Biochemist: The target is a Cyanovirin-N domain-containing protein from Aspergillus: MSDSVGHRIKDDRLEGKSTLHYKGLKNDKTWTADQTLNLDKYFGDSDGYFVTPSHGYAEKAKDAEEIREYVDEKRPDEPKLRAHLLRNNGEYRYQGVVLDDYFDVDDDGKLQYL

The starting nanobody, numbered sequentially, is: QVQLQESGGGLVQAGGSLRLSCAASGTISRIRRMGWYRQAPGKEREFVATIFPPGRTSYADSVKGRFTISRDNAKNTVYLQMNSLKPEDTAVYYCAVLVRGYGLHEYWGQGTQVTVSS

Modelled complex:
């Protein structure tokens, strides 16, 4: 609950299609300075769906954004990567992944891929 | 600490099926990613399948369409349904479980032998 990415990062925002900026909550309850995570290292695009472990979604994406969304009672405000992803047929599919489903925040406030 | 117990391996004819299970026990906080790996004699261990907390899965190309990973969170158990088995699938299969406690820790089972005869 309080251990989710949404509870342990703040000032999260996406630069371009794949660079997540954020501050992380350390184990001693202090916040890091601004950090980055290159989301393109962890997700790819297969026929307009995010796939992971993979890489390279950014070159096939448009309108990429990071937004906070309700997931469930224990995760009411979680960072989610959203994008329109290119399909094999040339159309685009609107897709998303909840960061808490694929990352954890370590004791030093750094996002770590699962 | 976390202990992993694999089961379900054995000898099977080509074209047959097996279902592997891996149950996690011990001091378990929050299970994150679970997966299966395999190692044939004289080869490097290779990725087989993984399943993330929301149920999203990923497979090695060599097993896509034949193997299915699933998890039962209430039992802290991950499964690998292996269909249309080939002699090339012969290996020791290991489960691996990523657990959140004081950081992220990956635990490995001791392995279960799968042998596919032609």
């Amino acid at each position: 609950m309080s251990d989710s990415v949404g509870h342990r990062i703040k000032d999260d925002r996406l630069e371009g299609k794949s660079t997540l900026h954020y501050k992380g909550l350390k184990n001693d309850k202090t916040w890091t300075a601004d950090q980055t995570l290159n989301l393109d290292k962890y997700f790819g695009d297969s026929d307009g769906y995010f796939v992971t472990p993979s890489h390279g979604y950014a070159e096939k994406a448009k309108d990429a954004e990071e937004i906070r969304e309700y997931v469930d009672e224990k995760r009411p405000d979680e960072p989610k990567l959203r994008a329109h992803l290119l399909r094999n047929n040339g159309e685009y599919r609107y897709q998303g992944v909840v960061l808490d489903d694929y990352f954890d925040v370590d004791d030093d406030g750094k996002l770590q891929y699962l | 600490q976390v202990q992993l117990q694999e089961s379900g391996g054995g000898l099977v004819q080509a074209g047959g099926s097996l279902r592997l299970s891996c149950a996690a026990s011990g001091t378990i906080s929050r299970i994150r990613r679970m997966g299966w790996y395999r190692q044939a004699p004289g080869k490097e261990r290779e990725f087989v399948a993984t399943i993330f907390p929301p149920g999203r899965t990923s497979y090695a190309d060599s097993v896509k369409g034949r193997f299915t990973i699933s998890r039962d969170n209430a039992k802290n158990t991950v499964y690998l349904q292996m269909n249309s088995l080939k002699p090339e699938d012969t290996a020791v299969y290991y489960c691996a479980v990523l657990v959140r406690g004081y950081g992220l820790h990956e635990y490995w089972g001791q392995g279960t032998q799968v042998t596919v005869s032609s």

Structural biologist: All structures and binding effects here are computed predictions, not laboratory measurements.

Biochemist: How does the first round go, with the nanobody mutations Pro53→Phe, Pro54→His and Arg100→Tyr?

Structural biologist: Pro53 rests on target Leu114, Pro54 on target Asp101 and Tyr102, and Arg100 forms salt bridges with target Asp3 and Asp107. The variant ranks lower, so the start remains the working design. No reliable pose emerges, and no single mutation can be blamed.

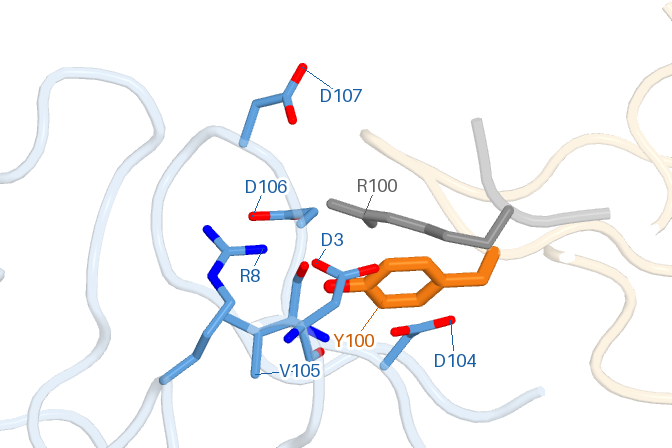
Arg100→Tyr overlaid on the earlier pose near target Asp3, Asp104 and Asp107, with the old side chain gray, the new orange and target residues blue. These views use one predicted model apiece and draw its polar contacts as dashes; the text counts only contacts that most of the models share.

Biochemist: What about Pro54→Asp alone?

Structural biologist: Replacing that proline, against target Asp101 and Tyr102, is expected to help, and the mutation is kept. Aspartate preserves both contacts and hydrogen-bonds to the tyrosine, which probably outweighs repulsion from Asp101.

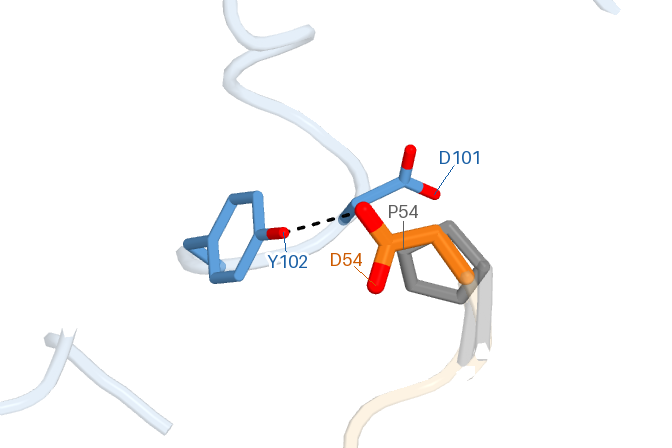
Pro54→Asp beside target Asp101 and Tyr102.

Biochemist: And Arg56→Asp?

Structural biologist: Arg56 hydrogen-bonds to the target's Phe50 backbone and Tyr102, also leaning on that tyrosine. The variant ranks far lower and cannot be placed confidently. In this setting, aspartate may be too short to replace those contacts.

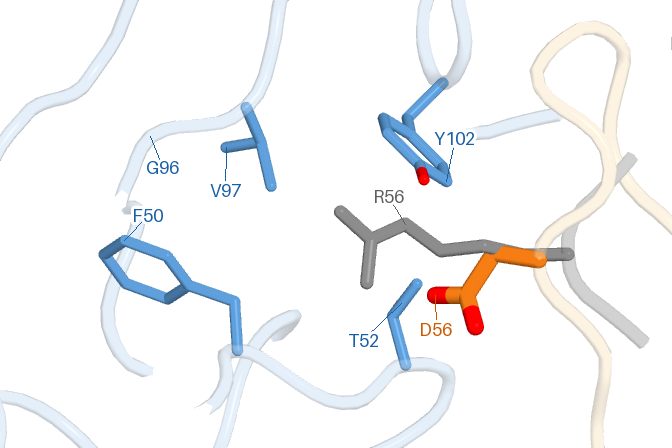
Arg56→Asp near target Phe50, Gly96 and Tyr102.

Biochemist: What does Arg30→His do in CDR1?

Structural biologist: Arg30 pairs with target Asp3 and Asp100. The mutation is expected to hurt badly, leaving the pose uncertain. Histidine, shorter and mostly neutral, probably cannot sustain those salt bridges.

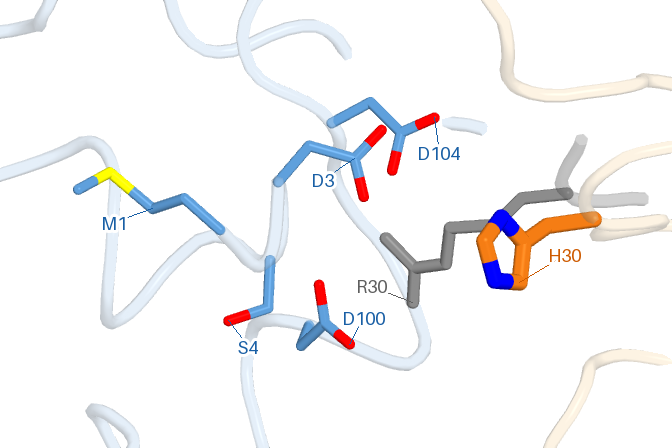
Arg30→His near target Asp3 and Asp100.

Biochemist: How about Ser58→Lys in CDR2?

Structural biologist: Ser58 only grazes target Thr52 and Pro53. Lysine ranks far lower, with no dependable pose. A long, charged side chain may fit poorly against this uncharged patch.

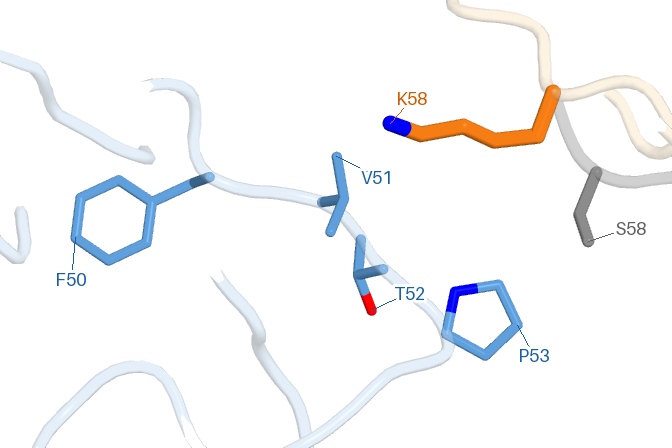
Ser58→Lys beside target Thr52 and Pro53.

Biochemist: What happens with Phe52→Tyr?

Structural biologist: Phe52 nestles against target Pro53, Tyr102 and Tyr113. The ranking falls sharply, and the binding mode is unresolved. The added hydroxyl may be hard to accommodate among those rings.

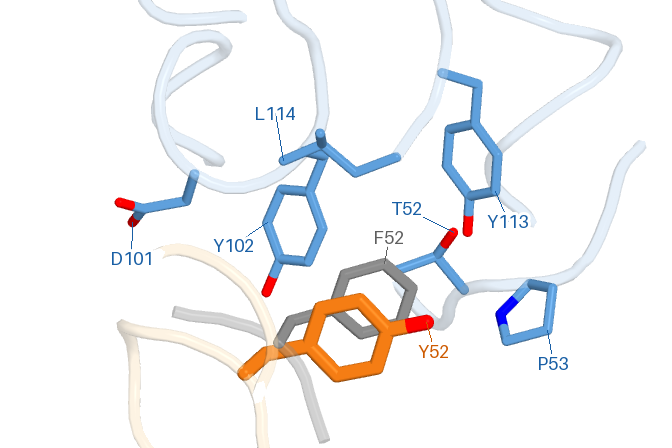
Phe52→Tyr among target Pro53, Tyr102 and Tyr113.

Biochemist: And Ser58→His, Arg100→Tyr and Leu104→Arg together?

Structural biologist: Ser58 skims target Thr52 and Pro53, Arg100 now pairs with target Asp3 and Asp104, and Leu104 lies against target Asp104 and Leu114. This round is expected to hurt greatly and yields no trustworthy pose. Lost salt bridges and lost nonpolar packing could both contribute.

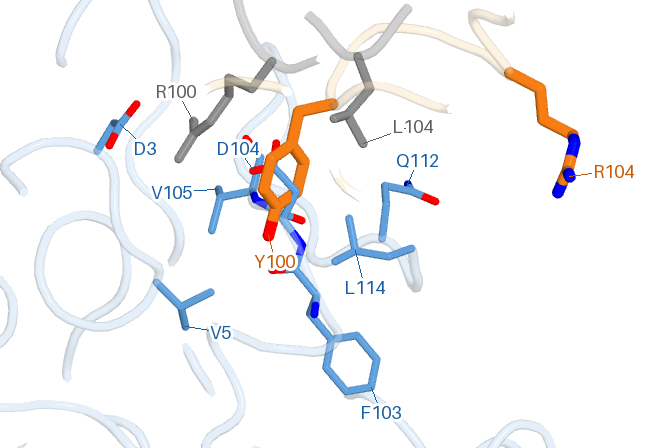
Arg100→Tyr and Leu104→Arg overlaid on the earlier pose near target Asp3, Asp104 and Leu114.

Biochemist: What about Phe52→Asn?

Structural biologist: This removes the ring touching target Pro53, Tyr102 and Tyr113, and the design ranks far lower. Its placement is uncertain, but a small polar amide is presumably a poor substitute on that hydrophobic surface.

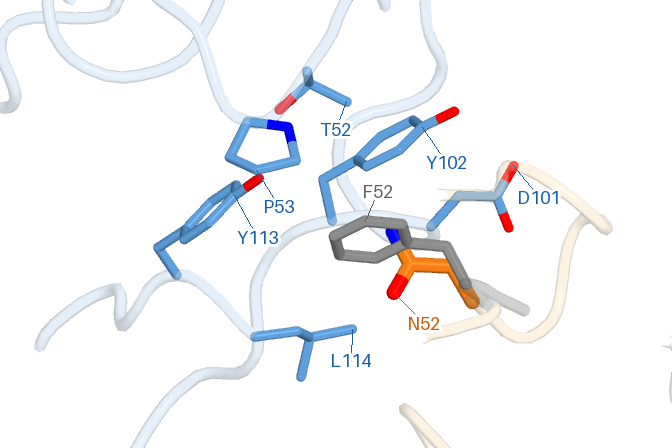
Phe52→Asn overlaid on the earlier pose near target Pro53, Tyr102 and Tyr113.

Biochemist: How does Ser58→Arg fare?

Structural biologist: Compared with serine, lightly touching target Thr52 and Pro53, arginine is expected to hurt severely. No convincing pose appears. As with lysine, length or positive charge may be responsible.

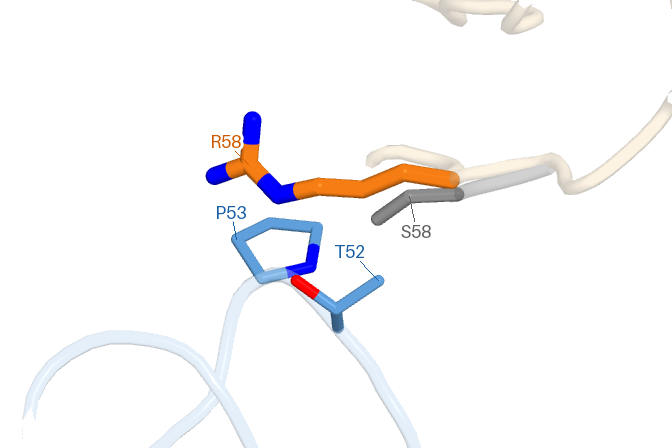
Ser58→Arg overlaid on the earlier pose beside target Thr52 and Pro53.

Biochemist: And Ser29→Arg in CDR1?

Structural biologist: Ser29 has no consistent contact with the target. Arginine ranks far higher and joins the working design. It forms a salt bridge with target Asp3, so the likely gain is an added charge pair that sacrifices no existing contact.

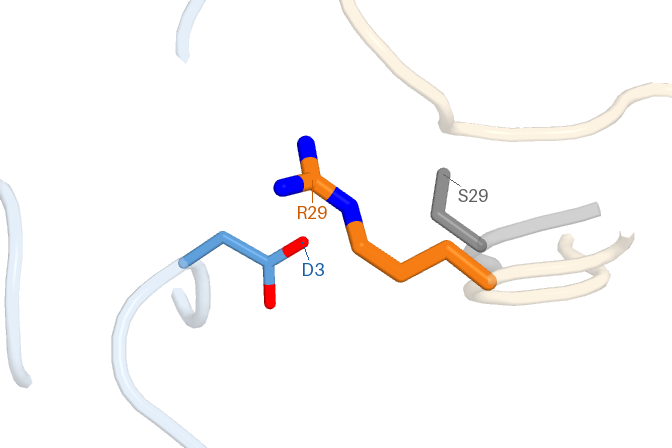
Ser29→Arg beside target Asp3.

Biochemist: What comes of Arg56→Asp with Tyr102→Asp and Gly103→Ser in CDR3?

Structural biologist: Arg56 hydrogen-bonds to target Tyr102 and the target's Phe50 and Gly96 backbones. The nanobody's own Tyr102 brushes target Asn27 and Asp107, while Gly103 has no regular partner. The combination ranks far lower. Asp56 still bonds to target Tyr102 but loses the backbone bonds, a possible cause that this round cannot isolate. The new Asp102 bonds through its backbone to target Asn27, and Ser103 hardly reaches the target.

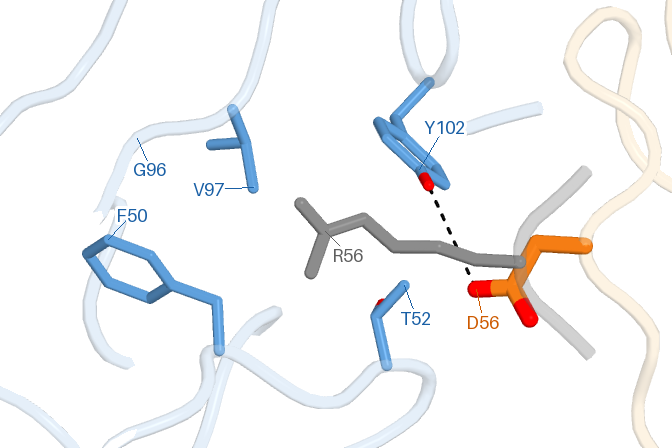
Arg56→Asp near target Phe50, Gly96 and Tyr102.

Biochemist: What does Phe52→Leu do?

Structural biologist: Phe52 currently contacts target Thr52, Pro53, Tyr102 and Tyr113. Leucine is expected to hurt considerably, and the pose is unresolved. With these neighbours, the smaller side chain may cover the patch inadequately.

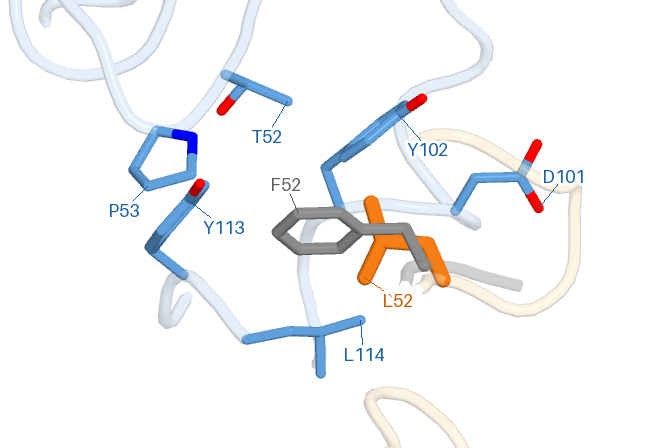
Phe52→Leu overlaid on the earlier pose near target Thr52, Pro53, Tyr102 and Tyr113.

Biochemist: And Phe52→Leu together with Asp54→Val and Ser58→Asn?

Structural biologist: Phe52 has those same contacts, Asp54 bonds to target Tyr102 beside the like-charged Asp101, and Ser58 grazes target Thr52 and Pro53. This set ranks higher and becomes the working design. The pose shifts: Leu52 meets target Tyr102 and Leu114, Val54 rests on target Asp101 and Tyr102, and Asn58 on target Pro53. Relieved repulsion and repacking may explain it. No mutation earns the credit alone, but leucine's effect evidently depends on its neighbours.

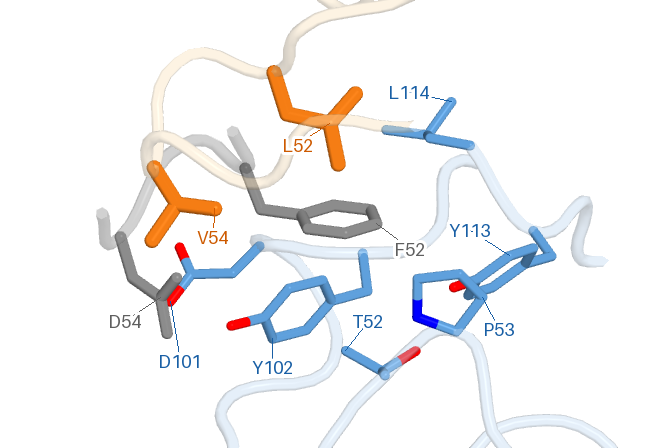
Phe52→Leu and Asp54→Val near target Asp101, Tyr102 and Leu114.

Biochemist: How about Arg29→Tyr, Arg32→Phe and Gly101→Glu?

Structural biologist: Arg29 pairs with target Asp3, Arg32 with target Asp100 and Asp104, and Gly101's backbone bonds to target Arg8. The result ranks far lower, without a credible pose. Removing arginines while adding an acid probably suits this acidic surface poorly.

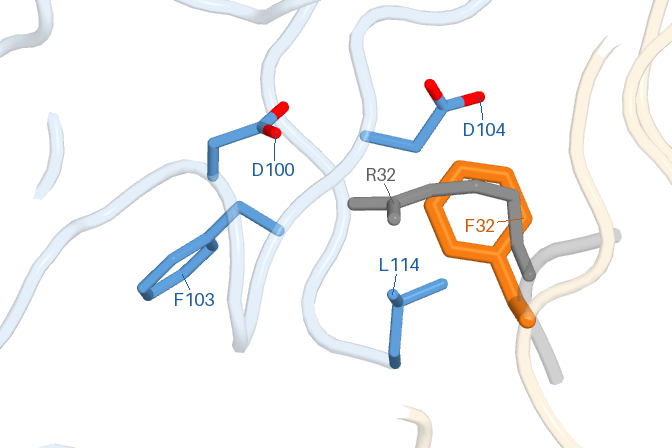
Arg32→Phe near target Asp100, Phe103, Asp104 and Leu114.

Biochemist: What does Arg56→Asp do in the present working design?

Structural biologist: Arg56 now lies across target Thr52, Pro53, Tyr102 and Tyr113, hydrogen-bonding to Tyr113 and the target's Leu114 backbone. The ranking is essentially unchanged, and arginine stays. Asp56 touches and bonds to target Tyr102, while Arg30 gains contact with target Asp3. These may compensate in the shifted pose, unlike in the earlier setting.

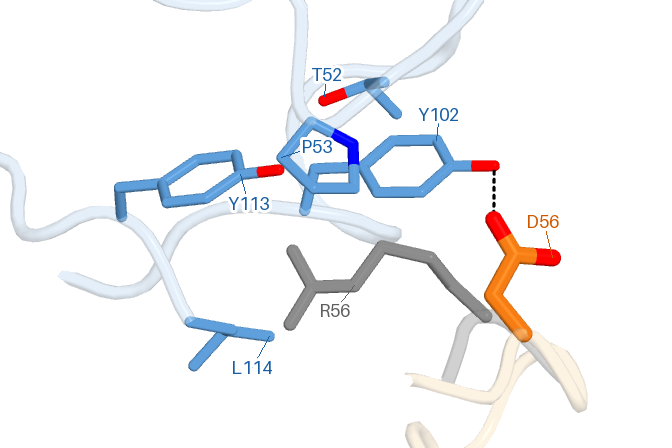
Arg56→Asp near target Tyr102, Tyr113 and Leu114.

Biochemist: And Val54→Pro, restoring the starting residue?

Structural biologist: Val54 sits against target Asp101 and Tyr102. Reverting is expected to hurt. Proline makes no lasting contact here, suggesting that valine's packing contributes.

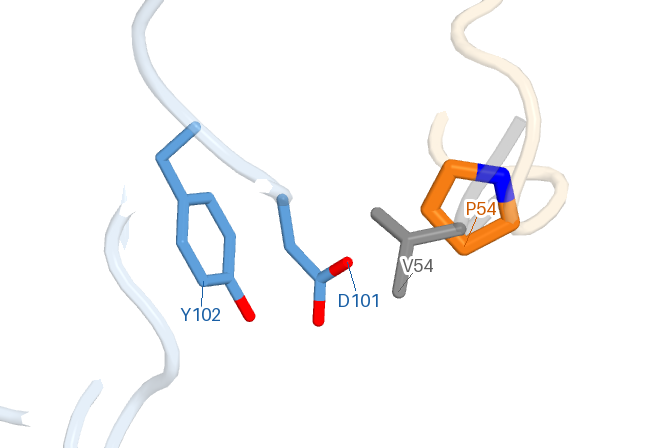
Val54→Pro beside target Asp101 and Tyr102.

Biochemist: What about Arg29→Phe, Asn58→Arg and Gly103→Leu?

Structural biologist: Arg29 pairs with target Asp3, Asn58 rests on target Pro53, and Gly103 brushes target Asn27 and Asp107. The variant ranks far lower. In an altered pose, Arg58 takes over the bridge to Asp3, Phe29 and Leu103 find no stable partners, and Leu104 loses target Asp106 and Asp107. The new bridge apparently cannot offset the losses.

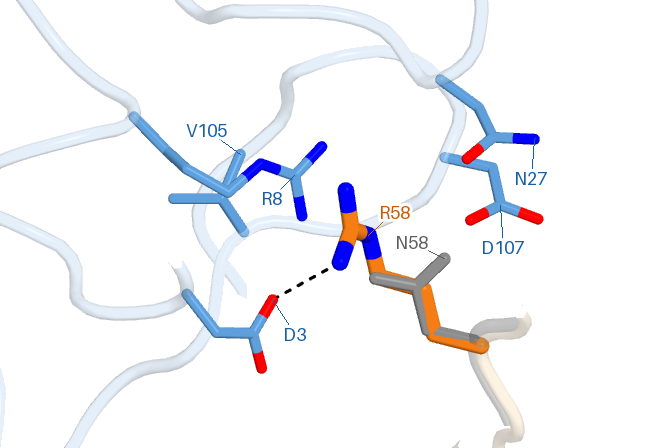
Asn58→Arg near target Asp3, Arg8 and Asp107, with the old binder overlaid on the new pose.

Biochemist: Which design is best overall?

Structural biologist: The one carrying Ser29→Arg, Phe52→Leu, Pro54→Val and Ser58→Asn, which ranks far higher than the start and has a confidently predicted interface.

Its sequence is: QVQLQESGGGLVQAGGSLRLSCAASGTIRRIRRMGWYRQAPGKEREFVATILPVGRTNYADSVKGRFTISRDNAKNTVYLQMNSLKPEDTAVYYCAVLVRGYGLHEYWGQGTQVTVSS

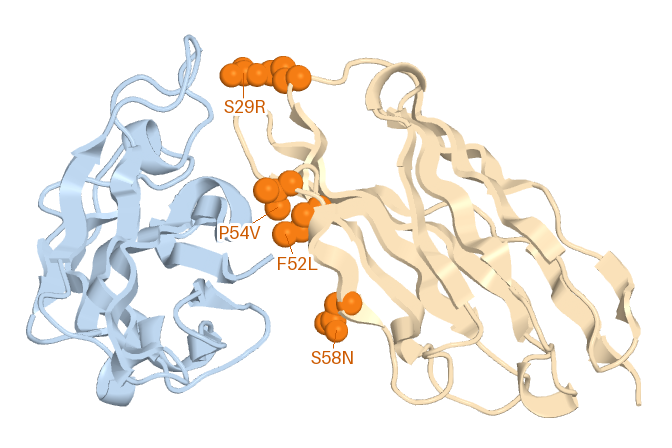
The whole final complex, with the target pale blue, the binder pale orange and side chains that differ from the start as orange spheres.

Biochemist: So what does this target want from a binder?

Structural biologist: The predictions favor arginines facing its acidic residues: Arg29 at target Asp3, Arg30 and Arg32 at target Asp100, and Arg32 and Arg100 at target Asp104. Of these, only positions 29 and 30 are tested singly. CDR3 adds backbone hydrogen bonds to target Arg8 and Asp107, with Leu104 supplying packing.

In CDR2, they favor a close fit around target Pro53, Tyr102 and Leu114, best achieved by nonpolar Leu52 and Val54 together with the modest, neutral Asn58. Arg56 spans this patch, though it appears replaceable by aspartate once that trio is present.

They disfavor stripping arginines from CDR1, putting lysine or arginine at nanobody position 58, proline at 54, or tyrosine or asparagine at 52. Even leucine at 52 is favored only with its accompanying mutations, so each side chain needs judging alongside its neighbours.